The target is an actinomycete RNA polymerase sigma-24 subunit of the ECF subfamily, possibly a single domain of it. The site is a largely helical surface, with some adjoining loop, where nonpolar side chains lie among charged ones.

Target sequence: MKPEAEAEYREFVSARLDQLGRFAFLLCRDWHRAEDAVQKGLVKLYLHWDKTTIKSPDAYVRQVIVNVVREEARRHWFKRERSSDRLPERHHPDPGEAGSERLTMLDALSRLPKRQRIAVVLRIWEDLSVEQTAEIMACSPGTVKSQTARGLQTLRGLLSETIPEEVTT

The binder is a nanobody, starting from: QVQLVESGGGLVQAGGSLRLSCGASGTSFSALRMGWYRQASGKQRELVASIIGVSLEIYADSVKGRFTISRDNAKNTVYLQMNSLKPEDTAVYYCKAQFLSRGSVADYWGQGTQVTVSS

Modelled complex:
Amino acid sequence: MKPEAEAEYREFVSARLDQLGRFAFLLCRDWHRAEDAVQKGLVKLYLHWDKTTIKSPDAYVRQVIVNVVREEARRHWFKRERSSDRLPERHHPDPGEAGSERLTMLDALSRLPKRQRIAVVLRIWEDLSVEQTAEIMACSPGTVKSQTARGLQTLRGLLSETIPEEVTT
Amino acid sequence: QVQLVESGGGLVQAGGSLRLSCGASGTSFSALRMGWYRQASGKQRELVASIIGVSLEIYADSVKGRFTISRDNAKNTVYLQMNSLKPEDTAVYYCKAQFLSRGSVADYWGQGTQVTVSS
């Protein structure tokens, strides 16, 4: 890679690393898996940086991250079935976690079907347009609109039933 | 480091309106969730309204149709437009913001602003 192209790549990464990490974490709720997905996305972007014209590096890296998270979820499900593990997944908060509101929001997000979760995260936390989201998800804008609407309706229902956190002085 | 400062409280007659605002300082990261809670004298603090990300709004039943939460898309600033105020809305209103830091979620509270609705 030419020195100028490598400098541009490093600047792109520096400007976006924290945001990409947050994006991946909201999808999989595991910081190590999120870091792994981001690293894989950035490696693939690096390998193509100087060889082809990437119209949107941000969309490209986010698409790779989405694919990594989806493949890991599918692999995790398949592994449980093959090992005959019948125990349902349990959500136990870490001993240091505080406030049921915080757990309810992230837990509610984890309960969404994967496509709805991806659409909602891209639309309301990453504040991307329907068109940008459709590009990343490799689906139609209509699908983005419907998946987002369904996901938001579910989240609103789950979070409206949350009992307010009690605060002491 | 992160600090939340509420403003816009005061005394208003029943049926009137107020607009609260809350700005977050001490971070460049966008909040995952921002919201308003209130605590009337002698009562527990309760959720009034919350905005998740940039657009998902959640309201307590007692304020639906009267209060509107909104957020500056580019900033960590949240607003609460309170219309058709009732004496029952009298309380200290607190801003809350939730941020994601590496591996954990942190909650921050403002010091509160008094809203008093006279009959």

Residues are numbered sequentially along each chain, without an antibody numbering scheme. All structures and effects on binding here are computed from models of the complex, not measured.

The first mutant, S30→N/R33→N/L56→Y, has far weaker predicted binding than the starting design. In CDR1, S30 loses its backbone hydrogen bond to target R22, and R33 its salt bridge to target E101. In CDR2, Y56 hydrogen-bonds to the backbone of target L152 but lacks the leucine's contact with L155. The pose shifts and brings binder K64 near the like-charged target R156, so several things may contribute.

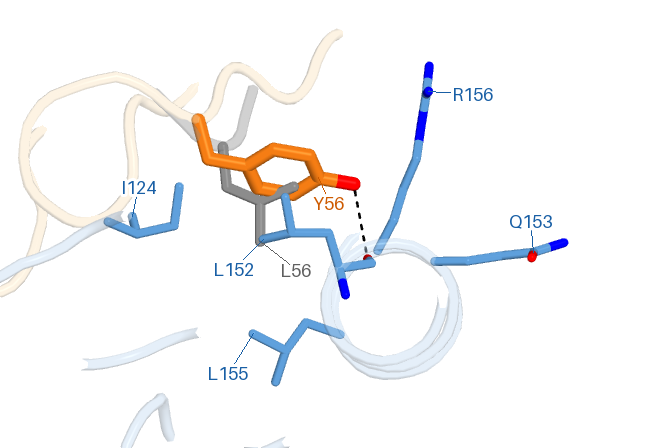
L56→Y beside target L152, L155 and R156, with the old side chain gray, the new one orange and target residues blue. Dashes in these pictures mark polar contacts in a single prediction; the text goes by what most predictions agree on, which may be fewer bonds.

With L56→Q/E57→S/L100→K, computed binding drops sharply, and the model finds no reliable pose. In the starting design, L56 lies against target L152, L155 and R156, the E57 backbone bonds to R156, and CDR3's L100 rests on target R22 and F25. Polar replacements probably suit both leucine sites poorly, and lysine would add positive charge beside an arginine.

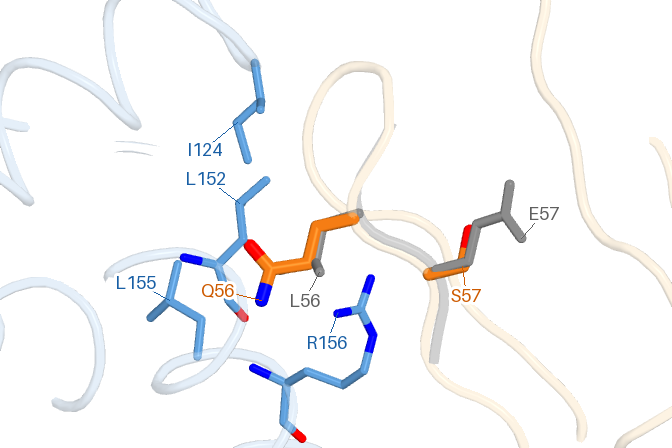
L56→Q/E57→S laid onto the earlier pose, near target L152, L155 and R156.

R33→K/G53→S is predicted to diminish binding greatly. No dependable complex emerges, so only the old contacts offer clues. Lysine keeps the charge that paired with target E101, though with shorter reach. G53 in CDR2 grazes target I124 and W125, where a side chain may crowd the loop or change its shape.

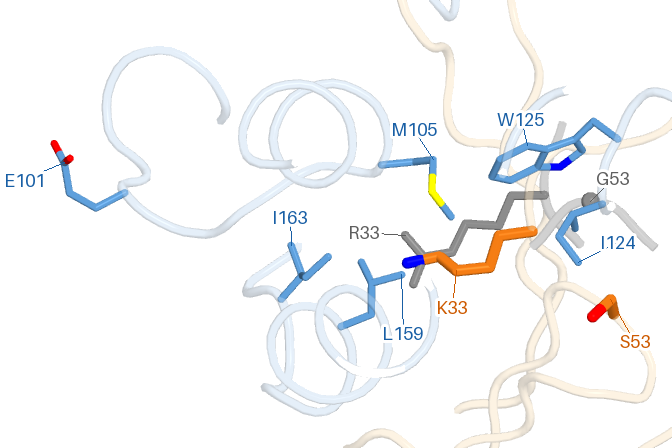
R33→K/G53→S with target E101, M105, I124 and W125.

Predicted binding is also much weaker for the CDR3 mutant R102→P/A106→G, whose placement is uncertain. Binder R102 only brushes target W31, and binder A106 has no stable partner, so lost contacts explain little. Proline restricts a backbone and glycine loosens it, and either could distort the loop.

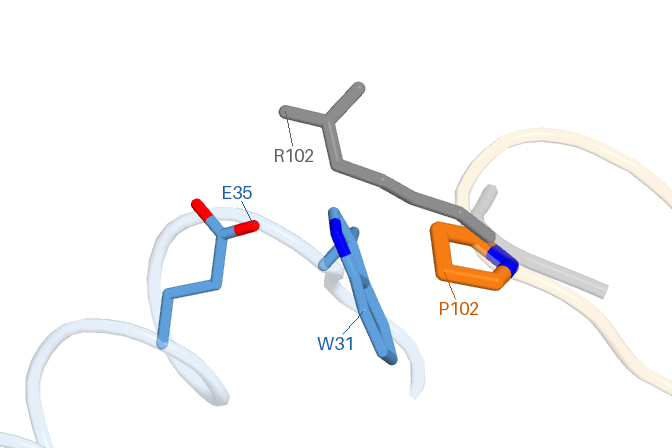
R102→P laid onto the earlier pose, near target W31 and E35.

L32→Y/E57→Y/Q98→R sends computed binding far down and leaves the pose unresolved. The original L32 in CDR1 nestles among target R22, L26 and M105 while its backbone bonds to W125. Tyrosine may be too bulky there, and R98 puts a charge where glutamine skimmed target M105.

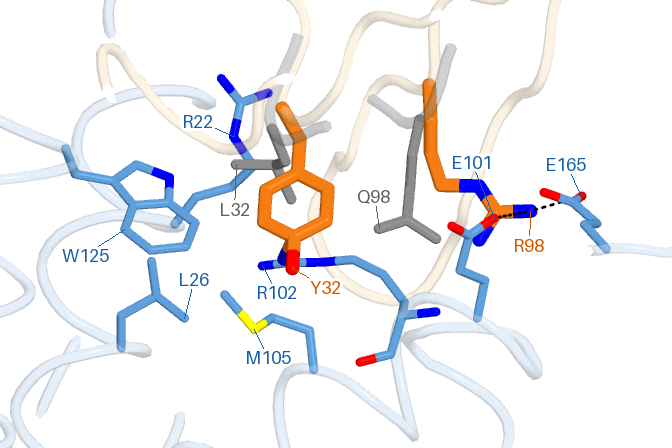
L32→Y/Q98→R with target R22, L26, M105 and W125.

For R33→K/L56→F, predicted binding is weaker, and the nanobody docks differently. K33 now pairs with target D127 and the I124 backbone, while F56 leaves the L152 patch for target R102, M105, L106 and W125. These contacts belong to another arrangement and are no evidence that the ring fits the leucine's old site.

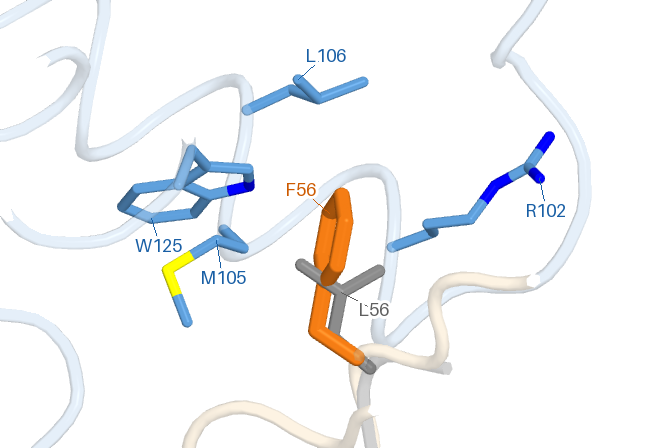
L56→F with the old binder laid onto the new pose, among target R102, M105, L106 and W125.

S30→E/R33→E/L100→M is predicted to boost binding and becomes the running best. E30 forms a salt bridge with target R22, where serine had a backbone hydrogen bond. E33 gives up the bridge to target E101 and sits loosely by target R102 and M105. M100 keeps target R22 and F25 and also reaches W31. As the pose shifts, binder I52 gains target M105 and binder I58 gains R156, though L32 slips off target L26. Acidic residues plausibly suit the nearby arginines, but no single mutation can take the credit.

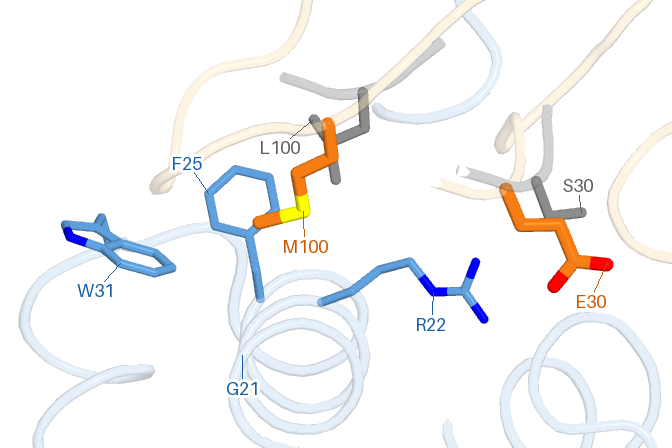
L100→M/S30→E with target R22, F25 and W31.

On this new background, L32→H/E33→D makes predicted binding far weaker. In a shifted pose, H32 still touches target M105 and W125 but loses the R22 contact and the backbone bond to W125. D33 has no lasting partner. Histidine probably fits less well than leucine, and aspartate may be too short to reach the target.

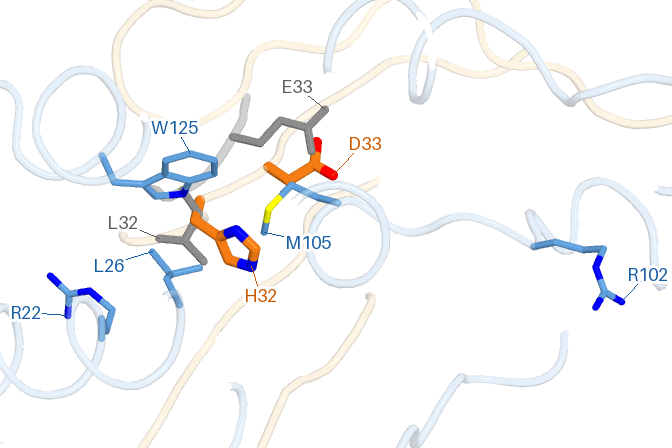
L32→H/E33→D with target R22, R102, M105 and W125.

Computed binding falls steeply with G53→Y/V54→L/Q98→M. Y53 presses against target I124 and W125, and M98 finds target L106. However, L54 loses the valine's backbone-to-backbone hydrogen bond with target I124 and its contacts with I124 and D127. The pose moves, parting binder F29 from target D18 and binder E30 from R22. The added bulk seems to displace existing anchors.

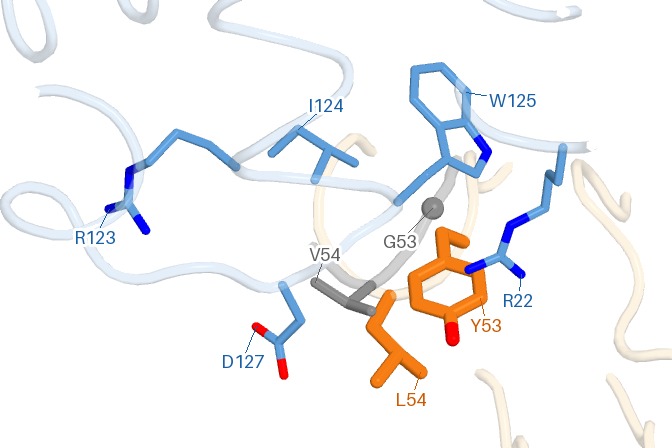
G53→Y/V54→L with target I124, W125 and D127.

E30→R/L32→F/G53→S is predicted to diminish binding severely, and no trustworthy pose results. Arginine replaces the acid paired with target R22, which would turn attraction into repulsion. The mutant also enlarges L32 and G53, both beside target W125, so crowding is another possible cause.

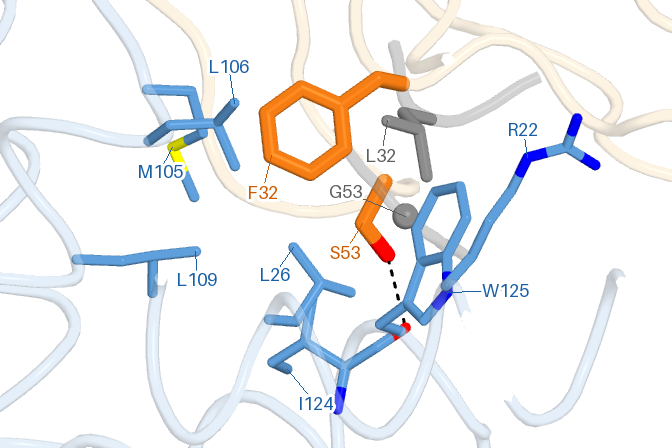
L32→F/G53→S with target R22, M105, I124 and W125.

Under L32→H/S55→T/G103→S, predicted binding is much weaker and the complex is poorly defined. Binder S55 only skims target I124, and binder G103 skims F25 and W31. Losing the leucine's fit against target R22 and M105 is the likelier cause, though the loop mutations may matter too.

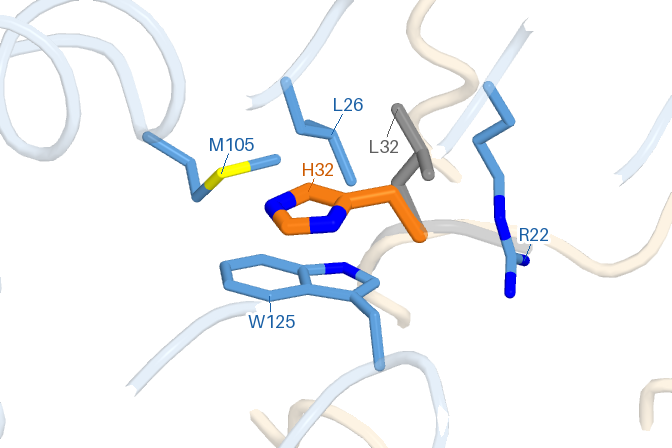
L32→H laid onto the earlier pose, near target R22, L26, M105 and W125.

F29→L/G53→A/G103→L lowers computed binding greatly. L29 loses the phenylalanine's contact with target D18, and L103 stays at the fringe of target W31. The pose shifts, and binder R102 meets target D18. A53 leans on target I124, but neighbouring V54 loses its backbone bond to that residue, and E30 loses its bridge to target R22. Even a methyl at position 53 may be enough to unseat CDR2.

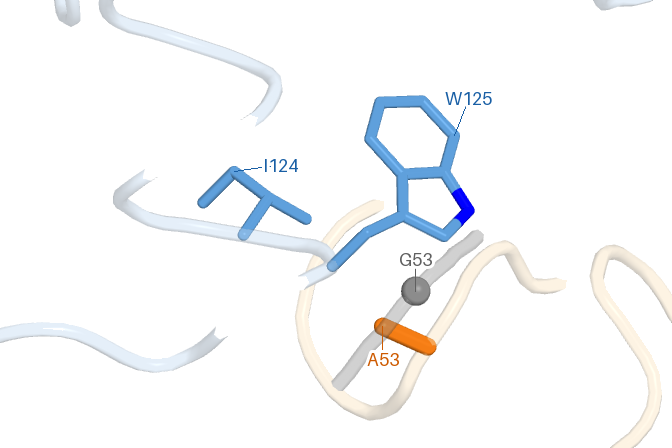
G53→A beside target I124 and W125.

E30→K/L56→D/I58→T leaves predicted binding far weaker, with no settled pose. Lysine would face the positive target R22. Aspartate would place a charge where L56 meets target I124, L152 and L155, and threonine offers less nonpolar surface than I58 to target R156 and L159.

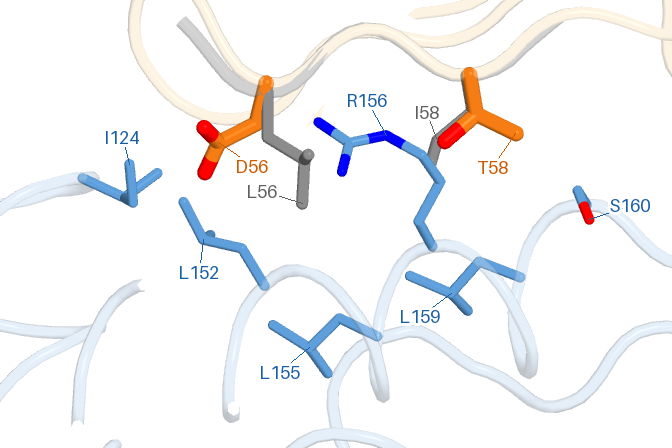
L56→D/I58→T laid onto the earlier pose, near target I124, L152, L155, R156 and L159.

For G53→P/S55→T, computed binding goes down sharply, and the model cannot place the nanobody reliably. Neither original residue does much more than brush the target around I124, but they flank V54. Proline and a branched threonine may deny the loop the shape that its backbone bond requires.

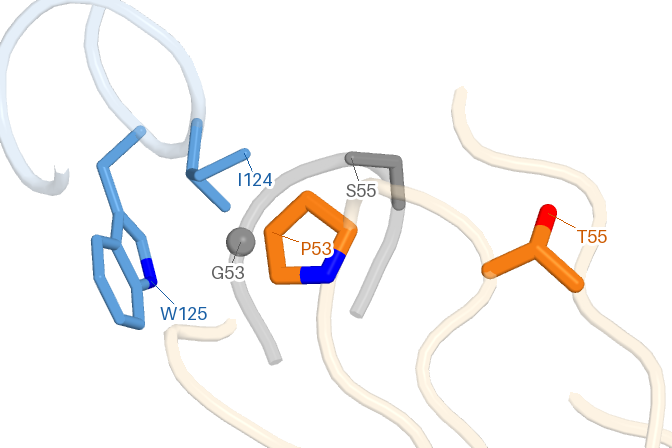
G53→P/S55→T beside target I124 and W125.

With M100→A/S104→V, predicted binding is stronger, and this mutant becomes the running best. A100 lets go of target R22 but keeps F25 and W31, while V104 lightly touches W31, where serine had no regular contact. The pose adjusts so that binder L32 regains target L26 and binder E33 settles against M105. The benefit may lie in better seating of CDR1, though the two mutations are not tested apart.

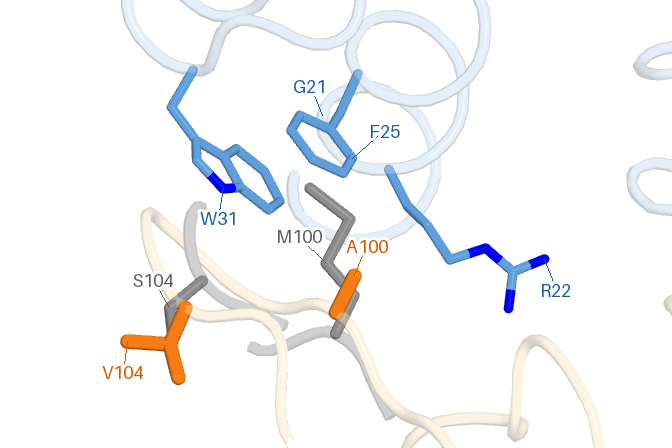
M100→A/S104→V with target R22, F25 and W31.

I58→F/A100→I is predicted to diminish binding. F58 meets the same target residues as isoleucine, R156 and L159. I100 exchanges target W31 for R22, and in the shifted pose binder R102 takes up W31 while E33 leaves target M105. The larger side chains may prevent the closer seating without adding much in return.

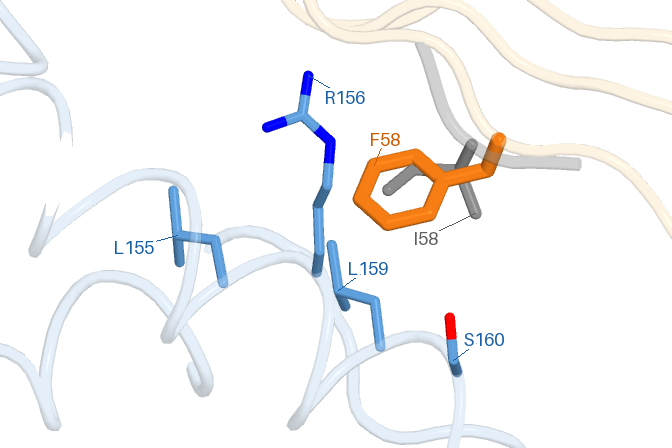
I58→F with target L155, R156, L159 and S160.

Computed binding goes far down for S55→F/V105→A. F55 gains firmer contact with target I124 and reaches L152, but in CDR3, A105 keeps only target F25, whereas valine spanned F25 and L106. The pose shifts, and binder E33 loses target M105. Either the lost bridging contact or the bulk added to CDR2 could be responsible.

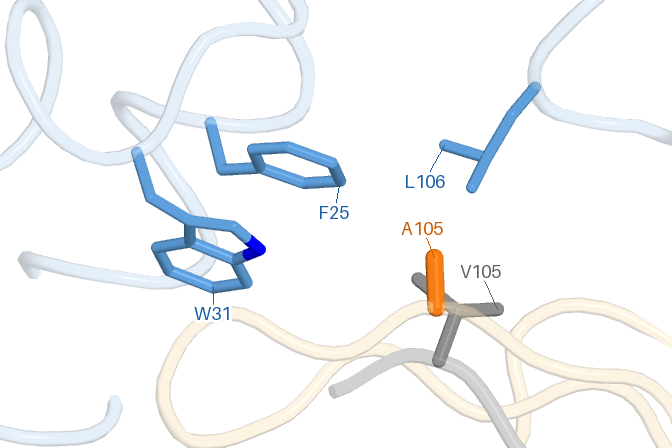
V105→A with target F25, W31 and L106.

E57→Y/S101→N/G103→L gives weaker predicted binding. Y57 and N101 remain as peripheral as the residues they replace, and L103 loses glycine's faint contact with target W31. The differences lie elsewhere: binder I52 gains target L159 and binder R102 pairs with E35, but A100 leaves target F25 and E33 leaves M105. The mutations seem to act indirectly, by moving the pose.

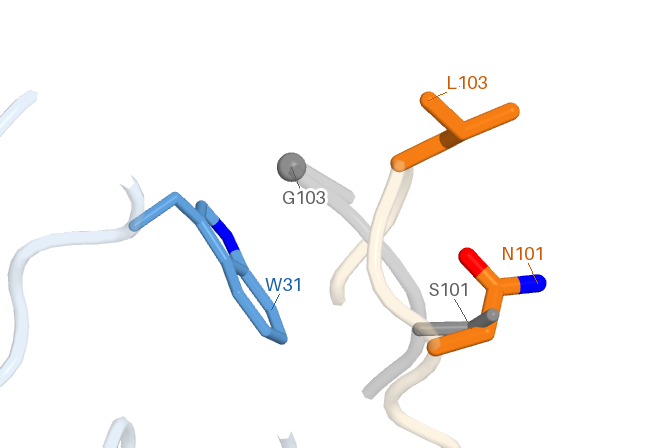
G103→L/S101→N near target W31.

The best design overall comes from the M100→A/S104→V mutant and carries S30→E/R33→E/L100→A/S104→V relative to the start. Its predicted binding is stronger than the starting design's, and its interface is modelled with confidence.

Final sequence: QVQLVESGGGLVQAGGSLRLSCGASGTSFEALEMGWYRQASGKQRELVASIIGVSLEIYADSVKGRFTISRDNAKNTVYLQMNSLKPEDTAVYYCKAQFASRGVVADYWGQGTQVTVSS

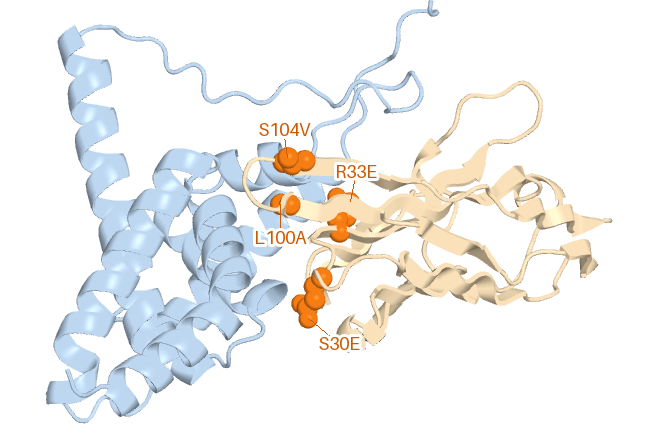
The whole final complex, with the target pale blue, the binder pale orange and side chains that differ from the start as orange spheres.

The predictions favor a binder that covers the target's nonpolar patches with modest aliphatic side chains, though every mutant combines mutations and so each positional preference is an inference. In CDR1, L32 sits among target R22, L26 and M105 and bonds through its backbone to W125, while F29 rests on target D18. Glutamates are favored at 30 and 33, near target arginines. In the final model, E33 forms a salt bridge with target R102, whereas E30 holds target R22 by a backbone hydrogen bond, so its earlier salt bridge may be dispensable.

In CDR2, I52 covers target M105 and W125, L56 covers I124, L152 and L155, and I58 covers R156 and L159. V54 bonds backbone to backbone with target I124, and its neighbour is best left as G53, since every mutant that replaces this glycine has far weaker predicted binding. In CDR3, the models favor a small A100 against target F25 and W31, with V104 nearby, V105 spanning target F25 and L106, and binder R102 paired with target D18.

The predictions argue against rings at binder positions 32 and 56, polar or charged replacements for L56, positive charge at 30, proline at 53 or 102, and extra bulk that gains a local contact while moving the rest of the interface.